Designing a nanobody against RelE

The target is the addiction module toxin RelE: MRVISKKKLKDFWRVHPDAEQQLRAWYTKTKYAQWTTPTDVKADYRNASFIANNRVIFNIKGNNYRLVAAINYSFSVVYIRFVGTHKEYDQIDVSTV

The starting nanobody, numbered sequentially along its chain, is: QVQLQESGGGLVQAGGSLRLSCAASGSIARILNEGWYRQAPGKQRELLASINDNGRTKYADSVKDRFTISRDNAKNTVYLQINSLKPEDTAVYYCNSLVITPDDLLDDYWGQGTQVTVSS

Here is the predicted structure of the unmutated complex.
């Protein structure tokens, strides 16, 4: 998948250094993934949550952090919409972030 | 709102060529990808060719030697050159663009389609 963009991850782990290792792992795995359906994503990330508008919620470092991405499967694009703590995630509208 | 308009379809004899155009207009911050699809009667819509904003192209195996995708960034227009046309190429041809809107949202948009008819 083409991930847009790594900068959002870098800006986050600059403030939350304990997220860096797992966010780098997520980025690398996603960059080389060939997801064509939500089932392919679920095979790689069993705990991923799927919501409207092709948005997927990933858990990072257990329940500490959330990553929200909009995925276009036809063009193999993953657009990072949000990365934050569980508390920050509870304050957003995932469908519009 | 984004609008896509296909043109350049029509009736052509087998072995002929057409150049299809897809012009994009409206509220666009960035075009990430553009693709050409076709749908023949009774068949599923199939991806033929795509181009990303870095200029990387991909082609379906069925068309890779006959079809060429290109883009004119100044006109916000993507082209599909379709050569050595066969009766089995008869279909409605659609463009699709993956766009980042000014509101920083990821959306894709479809054109209305253009008919290509290849006579023997």
């Amino acid at each position: 998948m083409r991930v847009i963009s790594k900068k959002k991850l870098k800006d986050f782990w600059r403030v939350h250094p304990d997220a860096e290792q797992q966010l780098r792992a997520w980025y690398t795995k996603t960059k080389y993934a060939q997801w064509t359906t939500p089932t392919d994503v679920k095979a790689d990330y069993r705990n991923a949550s799927f919501i409207a508008n092709n948005r997927v919620i990933f858990n990072i470092k257990g329940n500490n952090y959330r990553l929200v991405a909009a995925i276009n499967y036809s063009f193999s694009v993953v657009y990072i919409r949000f990365v934050g703590t569980h508390k920050e995630y509870d304050q957003i509208d995932v469908s519009t972030v | 709102q984004v609008q896509l308009q296909e043109s350049g379809g029509g009736l052509v004899q087998a072995g002929g060529s057409l150049r299809l155009s897809c012009a994009a207009s409206g509220s666009i911050a960035r075009i990430l990808n553009e693709g050409w699809y076709r749908q023949a009667p009774g068949k599923q819509r199939e991806l033929l060719a795509s181009i990303n904003d870095n200029g990387r192209t991909k082609y379906a195996d069925s068309v890779k030697d006959r079809f060429t995708i290109s883009r004119d960034n100044a006109k916000n227009t993507v082209y599909l050159q379709i050569n050595s046309l066969k009766p089995e190429d008869t279909a409605v041809y659609y463009c699709n663009s993956l766009v980042i809107t000014p509101d920083d949202l990821l959306d894709d948009y479809w054109g209305q389609g253009t008919q290509v008819t290849v006579s023997s």

All structures and changes in binding described here are computed predictions, and none has been checked by measurement.

Suppose N33F+S50M is present: does the nanobody become a poorer binder? Yes, it is predicted to bind less well. The binder's Asn33 in CDR1 and Ser50 in CDR2 both rest against the target's Phe75, and the candidate has no reliable bound structure. Two bulkier side chains may crowd that ring, though their effects cannot be separated.

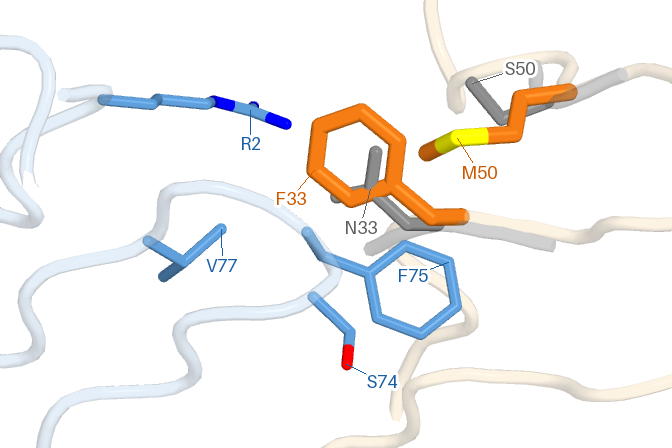
N33F+S50M near the target's Phe75, with old side chains gray, new ones orange and target residues blue. Here and below, any dashes link polar atoms that lie close in one sampled model; some don't hold up in repeat predictions, and the text doesn't count them.

Does L32G+L98F make the association less stable? Yes, much less stable in the prediction. The binder's Leu32 only grazes the target's Arg2 and Val77, while Leu98 in CDR3 nestles against the target's Asn72, Phe75 and Val77. The candidate cannot be placed with confidence. Glycine may loosen CDR1, or phenylalanine may overfill the space leucine occupies.

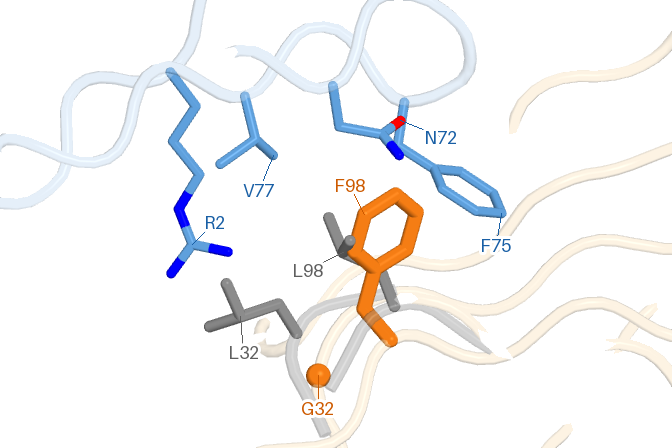
L32G+L98F overlaid on the baseline pose, with the target's Arg2, Asn72, Phe75 and Val77.

Does I100R strengthen or weaken the complex? It is predicted to weaken it greatly. Ile100 in CDR3 lies against the target's Tyr79, and with arginine no dependable binding mode emerges. A long, charged side chain is probably a poor replacement for a compact hydrophobic one on this ring.

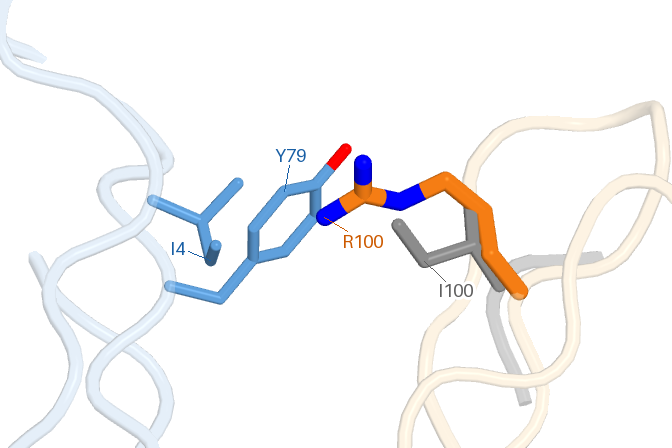
I100R overlaid on the baseline pose, with the target's Ile4 and Tyr79.

Following L98F+L105Y, how does the binder compare with the baseline? Its predicted binding is much worse, and its position on the target becomes uncertain. Leu105 in CDR3 originally just brushes the target's Arg55, Arg81, Thr96 and Val97. Both candidates containing L98F fare badly, which casts suspicion on a ring at 98, but each carries a second substitution.

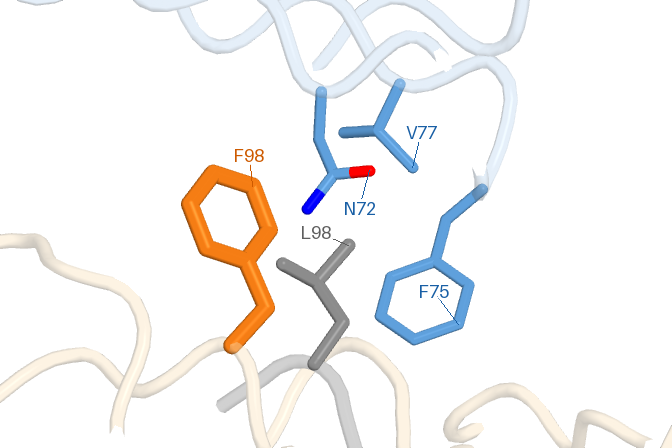
The L98F substitution beside the target's Asn72, Phe75 and Val77.

Gain, loss or no change from E34K+L106I? A large predicted loss. Glu34 in CDR1 sits at the edge of the target's Phe75, and Leu106 in CDR3 leans on the target's Ala70 and Tyr79. The candidate yields no trustworthy complex. The reversed charge at 34 or the shifted branch point at 106 could be responsible.

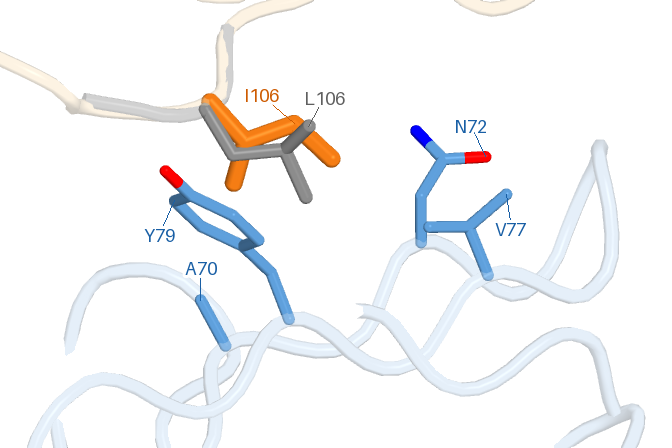
L106I overlaid on the baseline pose, with the target's Ala70, Asn72, Val77 and Tyr79.

With N33I+L105F, would the nanobody be a poorer binder? Yes, a much poorer one by prediction, with no clear docking position. A branched hydrophobic residue replaces the binder's Asn33 against the target's Phe75, and a ring replaces the loosely engaged Leu105. Extra hydrophobic bulk seems unhelpful in at least one of these places.

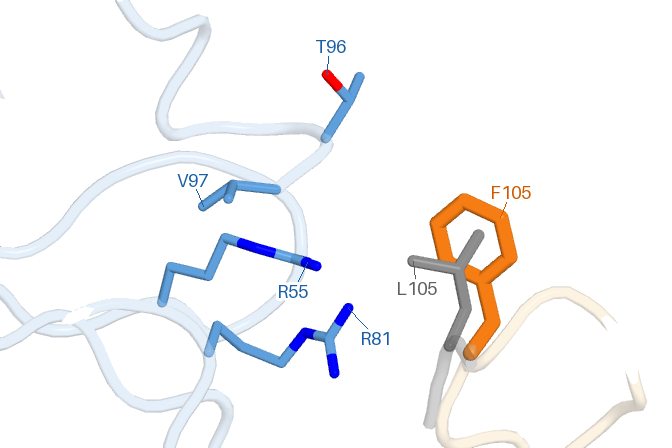
L105F among the target's Arg55, Arg81, Thr96 and Val97.

Does D104W destabilize the association? Yes, the computed association is far less stable. Asp104 in CDR3 hydrogen-bonds to the target's Tyr79 and holds the target's Arg81 through both a salt bridge and a backbone hydrogen bond. The tryptophan candidate has no convincing bound arrangement, probably because a large neutral ring cannot do the carboxylate's work.

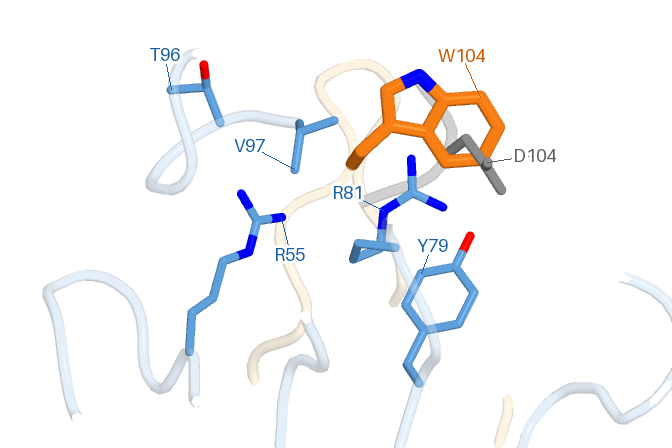
D104W with the target's Arg55, Tyr79, Arg81, Thr96 and Val97.

Is the complex stronger or weaker with L105Q? It is predicted to be stronger. Where the binder's leucine only skims the surface, glutamine forms hydrogen bonds to the target's Arg55 and to the backbone of the target's Thr96. Its amide appears to use polar partners that leucine cannot. This candidate becomes the baseline.

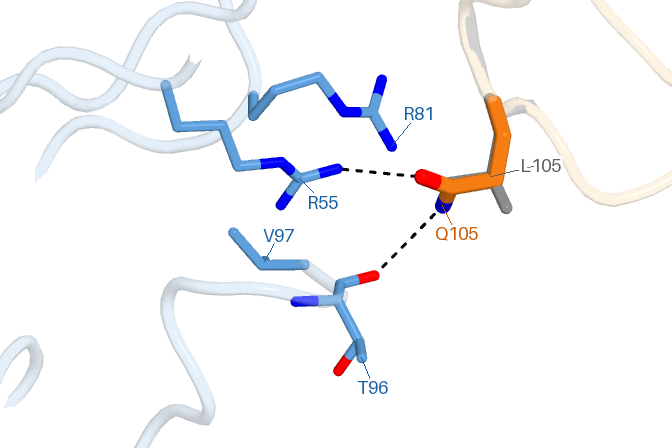
L105Q with the target's Arg55, Arg81, Thr96 and Val97.

How does binding compare with the new baseline after L32D? It is predicted to be much worse. In this baseline the binder's Leu32 rests on the target's Ile4, whereas the aspartate candidate cannot be positioned reliably. A short, charged side chain is likely a poor match for that hydrophobic neighbor, even with the target's Arg2 close by.

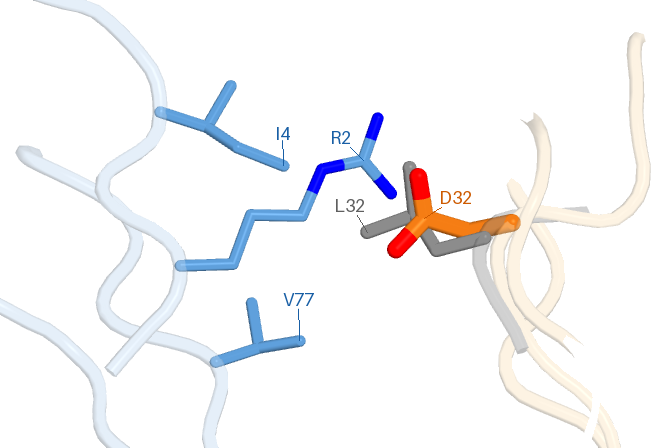
L32D overlaid on the baseline pose, with the target's Arg2, Ile4 and Val77.

Does Q105N bring a gain, a loss or no change? A predicted loss. The binder's hydrogen bonds to the target's Arg55 and Thr96 disappear, leaving only faint contact with those residues and Arg81. Asparagine has the same amide as glutamine but is one carbon shorter, so reach seems to matter as well as polarity.

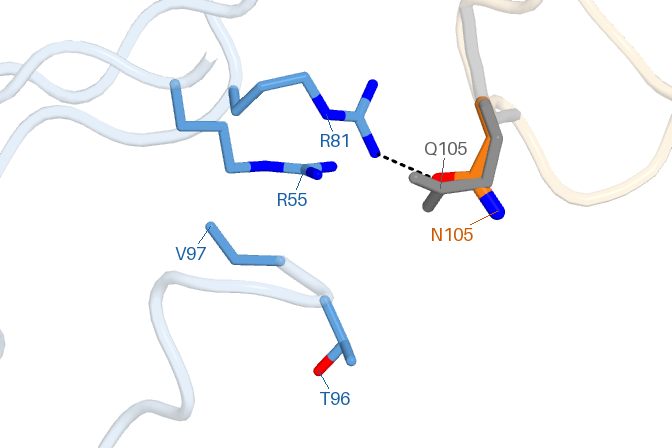
Q105N with the target's Arg55, Arg81, Thr96 and Val97.

Suppose N54D is introduced: is the binder poorer for it? Yes, according to the prediction. Position 54 in CDR2 makes only glancing contact with the target's Arg2, before and after, so the added negative charge gains no salt bridge. The binder's Asp53 already pairs with that arginine. The contacts do not explain the decline.

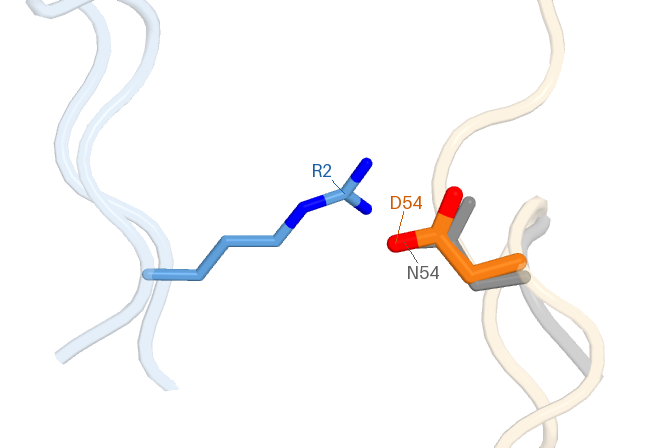
N54D near the target's Arg2.

Does L98K+D104Y make the association less stable? Yes, far less stable as modelled, and no credible pose remains. Lysine brings a charge to the binder's contact with the target's Asn72, Phe75 and Val77. Tyrosine replaces the aspartate that pairs with the target's Arg81 and, in this baseline, both hydrogen-bonds to and presses against Tyr79. Either change could be enough.

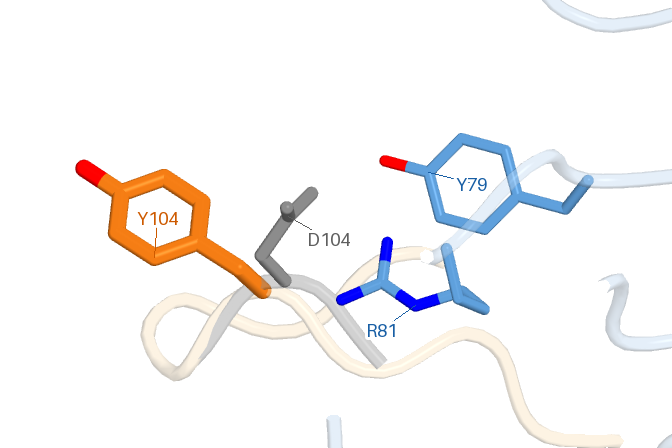
D104Y overlaid on the baseline pose, with the target's Tyr79 and Arg81.

Does E34Q+D108S strengthen or weaken the complex? It strengthens the predicted complex. The binder's position 34 still only grazes the target's Phe75, and position 108 in CDR3 stays at the fringe of the target's Asn72, so contacts do not account for the gain. Removing two acidic groups that have no salt bridge to the target may help, though neither substitution can be credited alone. Both join L105Q in the baseline.

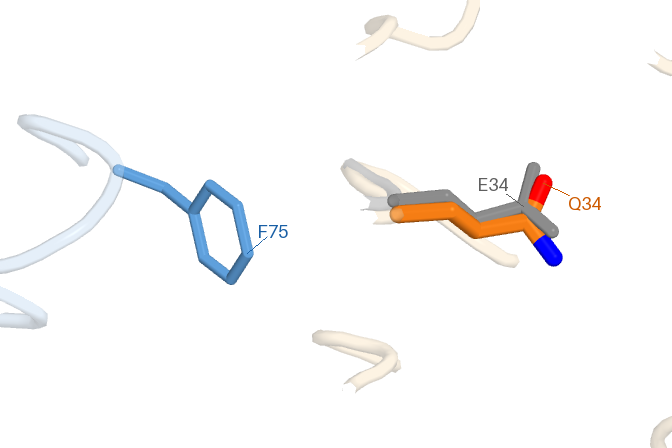
The E34Q substitution near the target's Phe75.

Following N33R, how does the binder compare with this baseline? It is expected to bind much worse. Asn33 fits against the target's Phe75, while arginine leaves the binding mode unresolved. Its length, or its charge near the target's Arg2, may be at fault. Phenylalanine and isoleucine also appear here in poorer candidates, which is consistent with limited room.

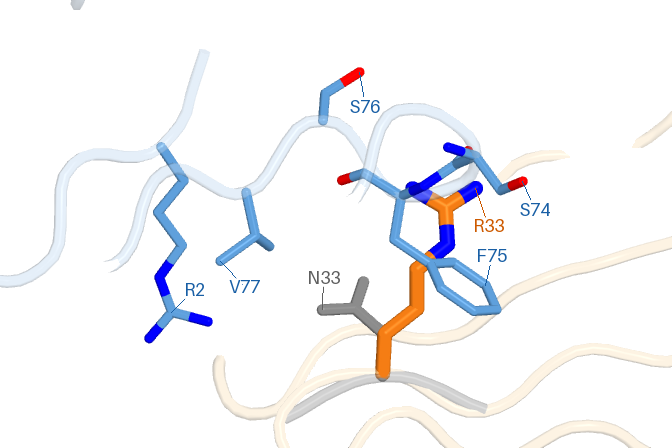
N33R overlaid on the baseline pose, with the target's Arg2, Ser74, Phe75, Ser76 and Val77.

Gain, loss or no change from N54F+V99I? A loss is predicted. The binder's new Phe54 lies against the target's Arg2, which asparagine hardly reaches, and position 99 in CDR3 has no consistent target contact with either residue. The added contact does not translate into a better candidate, and the source of the loss is unclear.

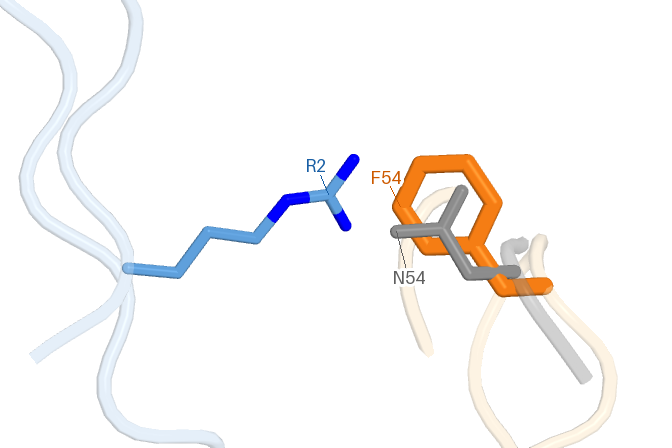
The N54F substitution beside the target's Arg2.

Would D107V make the nanobody a poorer binder? No, it is predicted to make a better one. Neither aspartate nor valine at this CDR3 position keeps in contact with the target, so the benefit is presumably indirect. Valine favors an extended backbone and might steady the loop, or shedding another negative charge might help. D107V is added to the baseline.

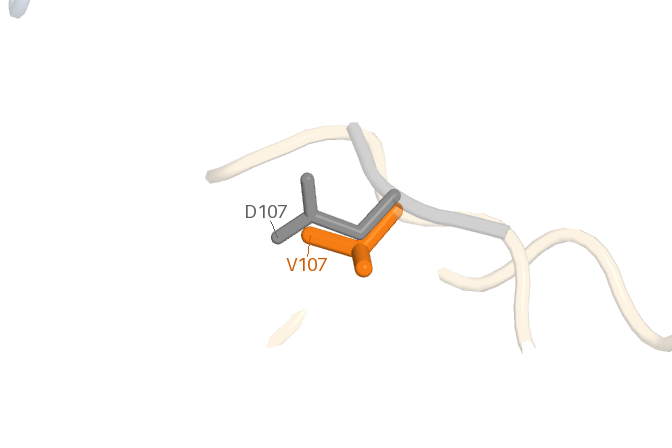
D107V, with no target residue close enough to be drawn.

Is the association less stable with L32F+Q105L? Yes, the prediction makes it much less stable, with no well-defined complex. A ring replaces the binder's Leu32 against the target's Ile4, and leucine cannot supply the hydrogen bond that Gln105 still makes to the target's Arg55. Undoing an earlier gain probably contributes, but the ring's share is unknown.

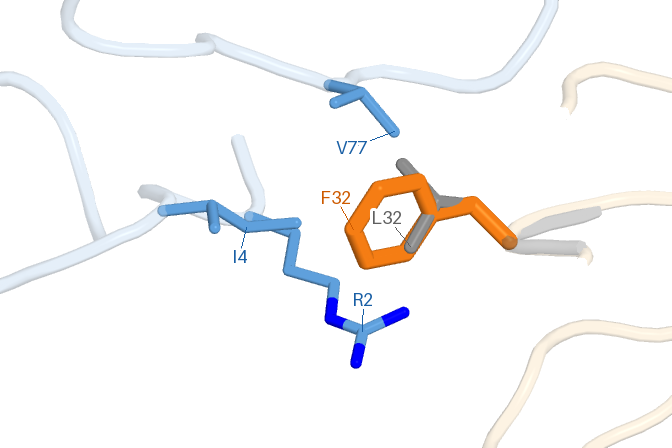
L32F overlaid on the baseline pose, with the target's Arg2, Ile4 and Val77.

Does L32Q strengthen or weaken the complex? It weakens the modelled complex. Glutamine keeps the contact with the target's Ile4 and adds one with Val77. Elsewhere, the binder's Leu106 loses the target's Ala70, and the binder's Arg30 is no longer close to the like-charged Arg2 of the target. The binder may sit slightly differently, with an amide less suited than leucine to hydrophobic neighbors.

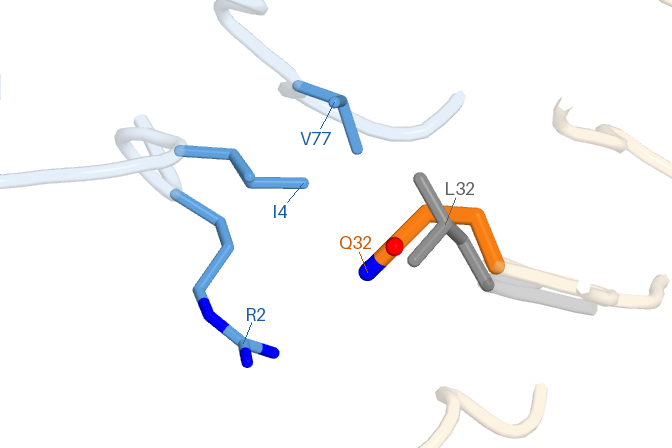
L32Q with the target's Arg2, Ile4 and Val77.

How does the binder compare with the baseline after I100L? Its predicted binding is far worse. Leucine still meets the target's Tyr79, but the binder's Asp104 no longer presses against that ring, and Leu106 loses contact with the target's Ala70. Since arginine also does badly here, isoleucine's branching next to the backbone may help hold CDR3 in shape.

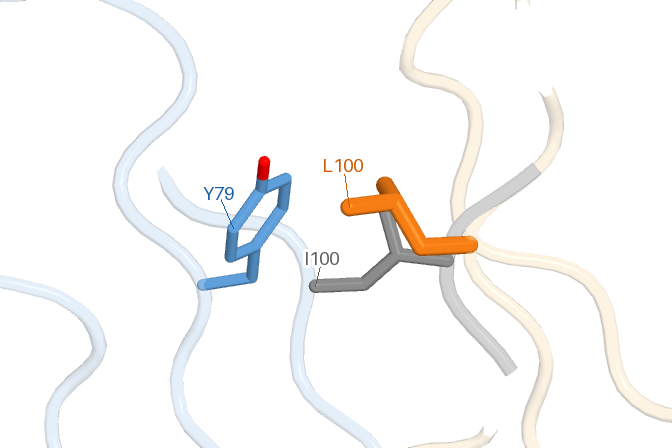
I100L beside the target's Tyr79.

The best design overall carries E34Q+L105Q+D107V+D108S. It has a confidently modelled interface and is predicted to bind far better than the starting nanobody. Its sequence is: QVQLQESGGGLVQAGGSLRLSCAASGSIARILNQGWYRQAPGKQRELLASINDNGRTKYADSVKDRFTISRDNAKNTVYLQINSLKPEDTAVYYCNSLVITPDDQLVSYWGQGTQVTVSS

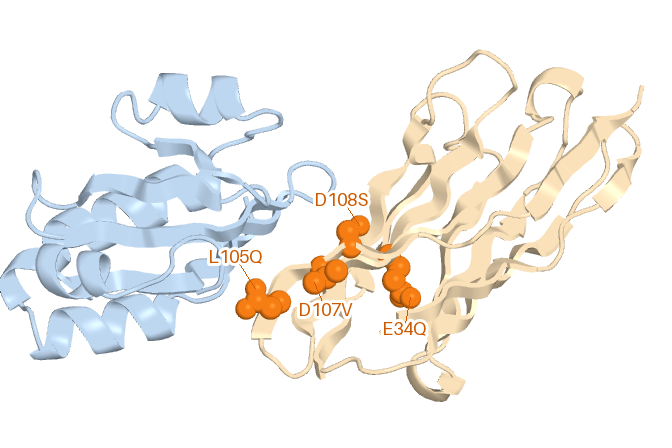
The final complex, with the target pale blue, the binder pale orange and side chains that differ from the start as orange spheres.

What does RelE want from a binder? The predictions favor close-fitting aliphatic side chains on its hydrophobic surface: Leu32 against the target's Ile4, Leu98 against Asn72, Phe75 and Val77, Ile100 against Tyr79, and Leu106 against Ala70, Val77 and Tyr79. The binder's small polar Asn33, Ser50 and Asn96 surround the target's Phe75. Support for keeping 50, 98 and 106 comes only from paired substitutions, and 96 is untested.

At the target's arginines, the predictions favor well-placed polar partners: Asp104 for Arg81 and the adjacent Tyr79, and glutamine at 105, long enough to reach Arg55. The binder's Asp53, never varied, pairs with the target's Arg2. At the margins, neutral residues are favored over acidic ones, with Asn54, Val107 and the combination of Gln34 and Ser108.

The predictions argue against bulk beside the target's Phe75, charged or polar replacements for the hydrophobic contacts, and aromatic rings in place of Asp104. They also caution against assuming that a similar residue will do, since both I100L and Q105N lower predicted binding.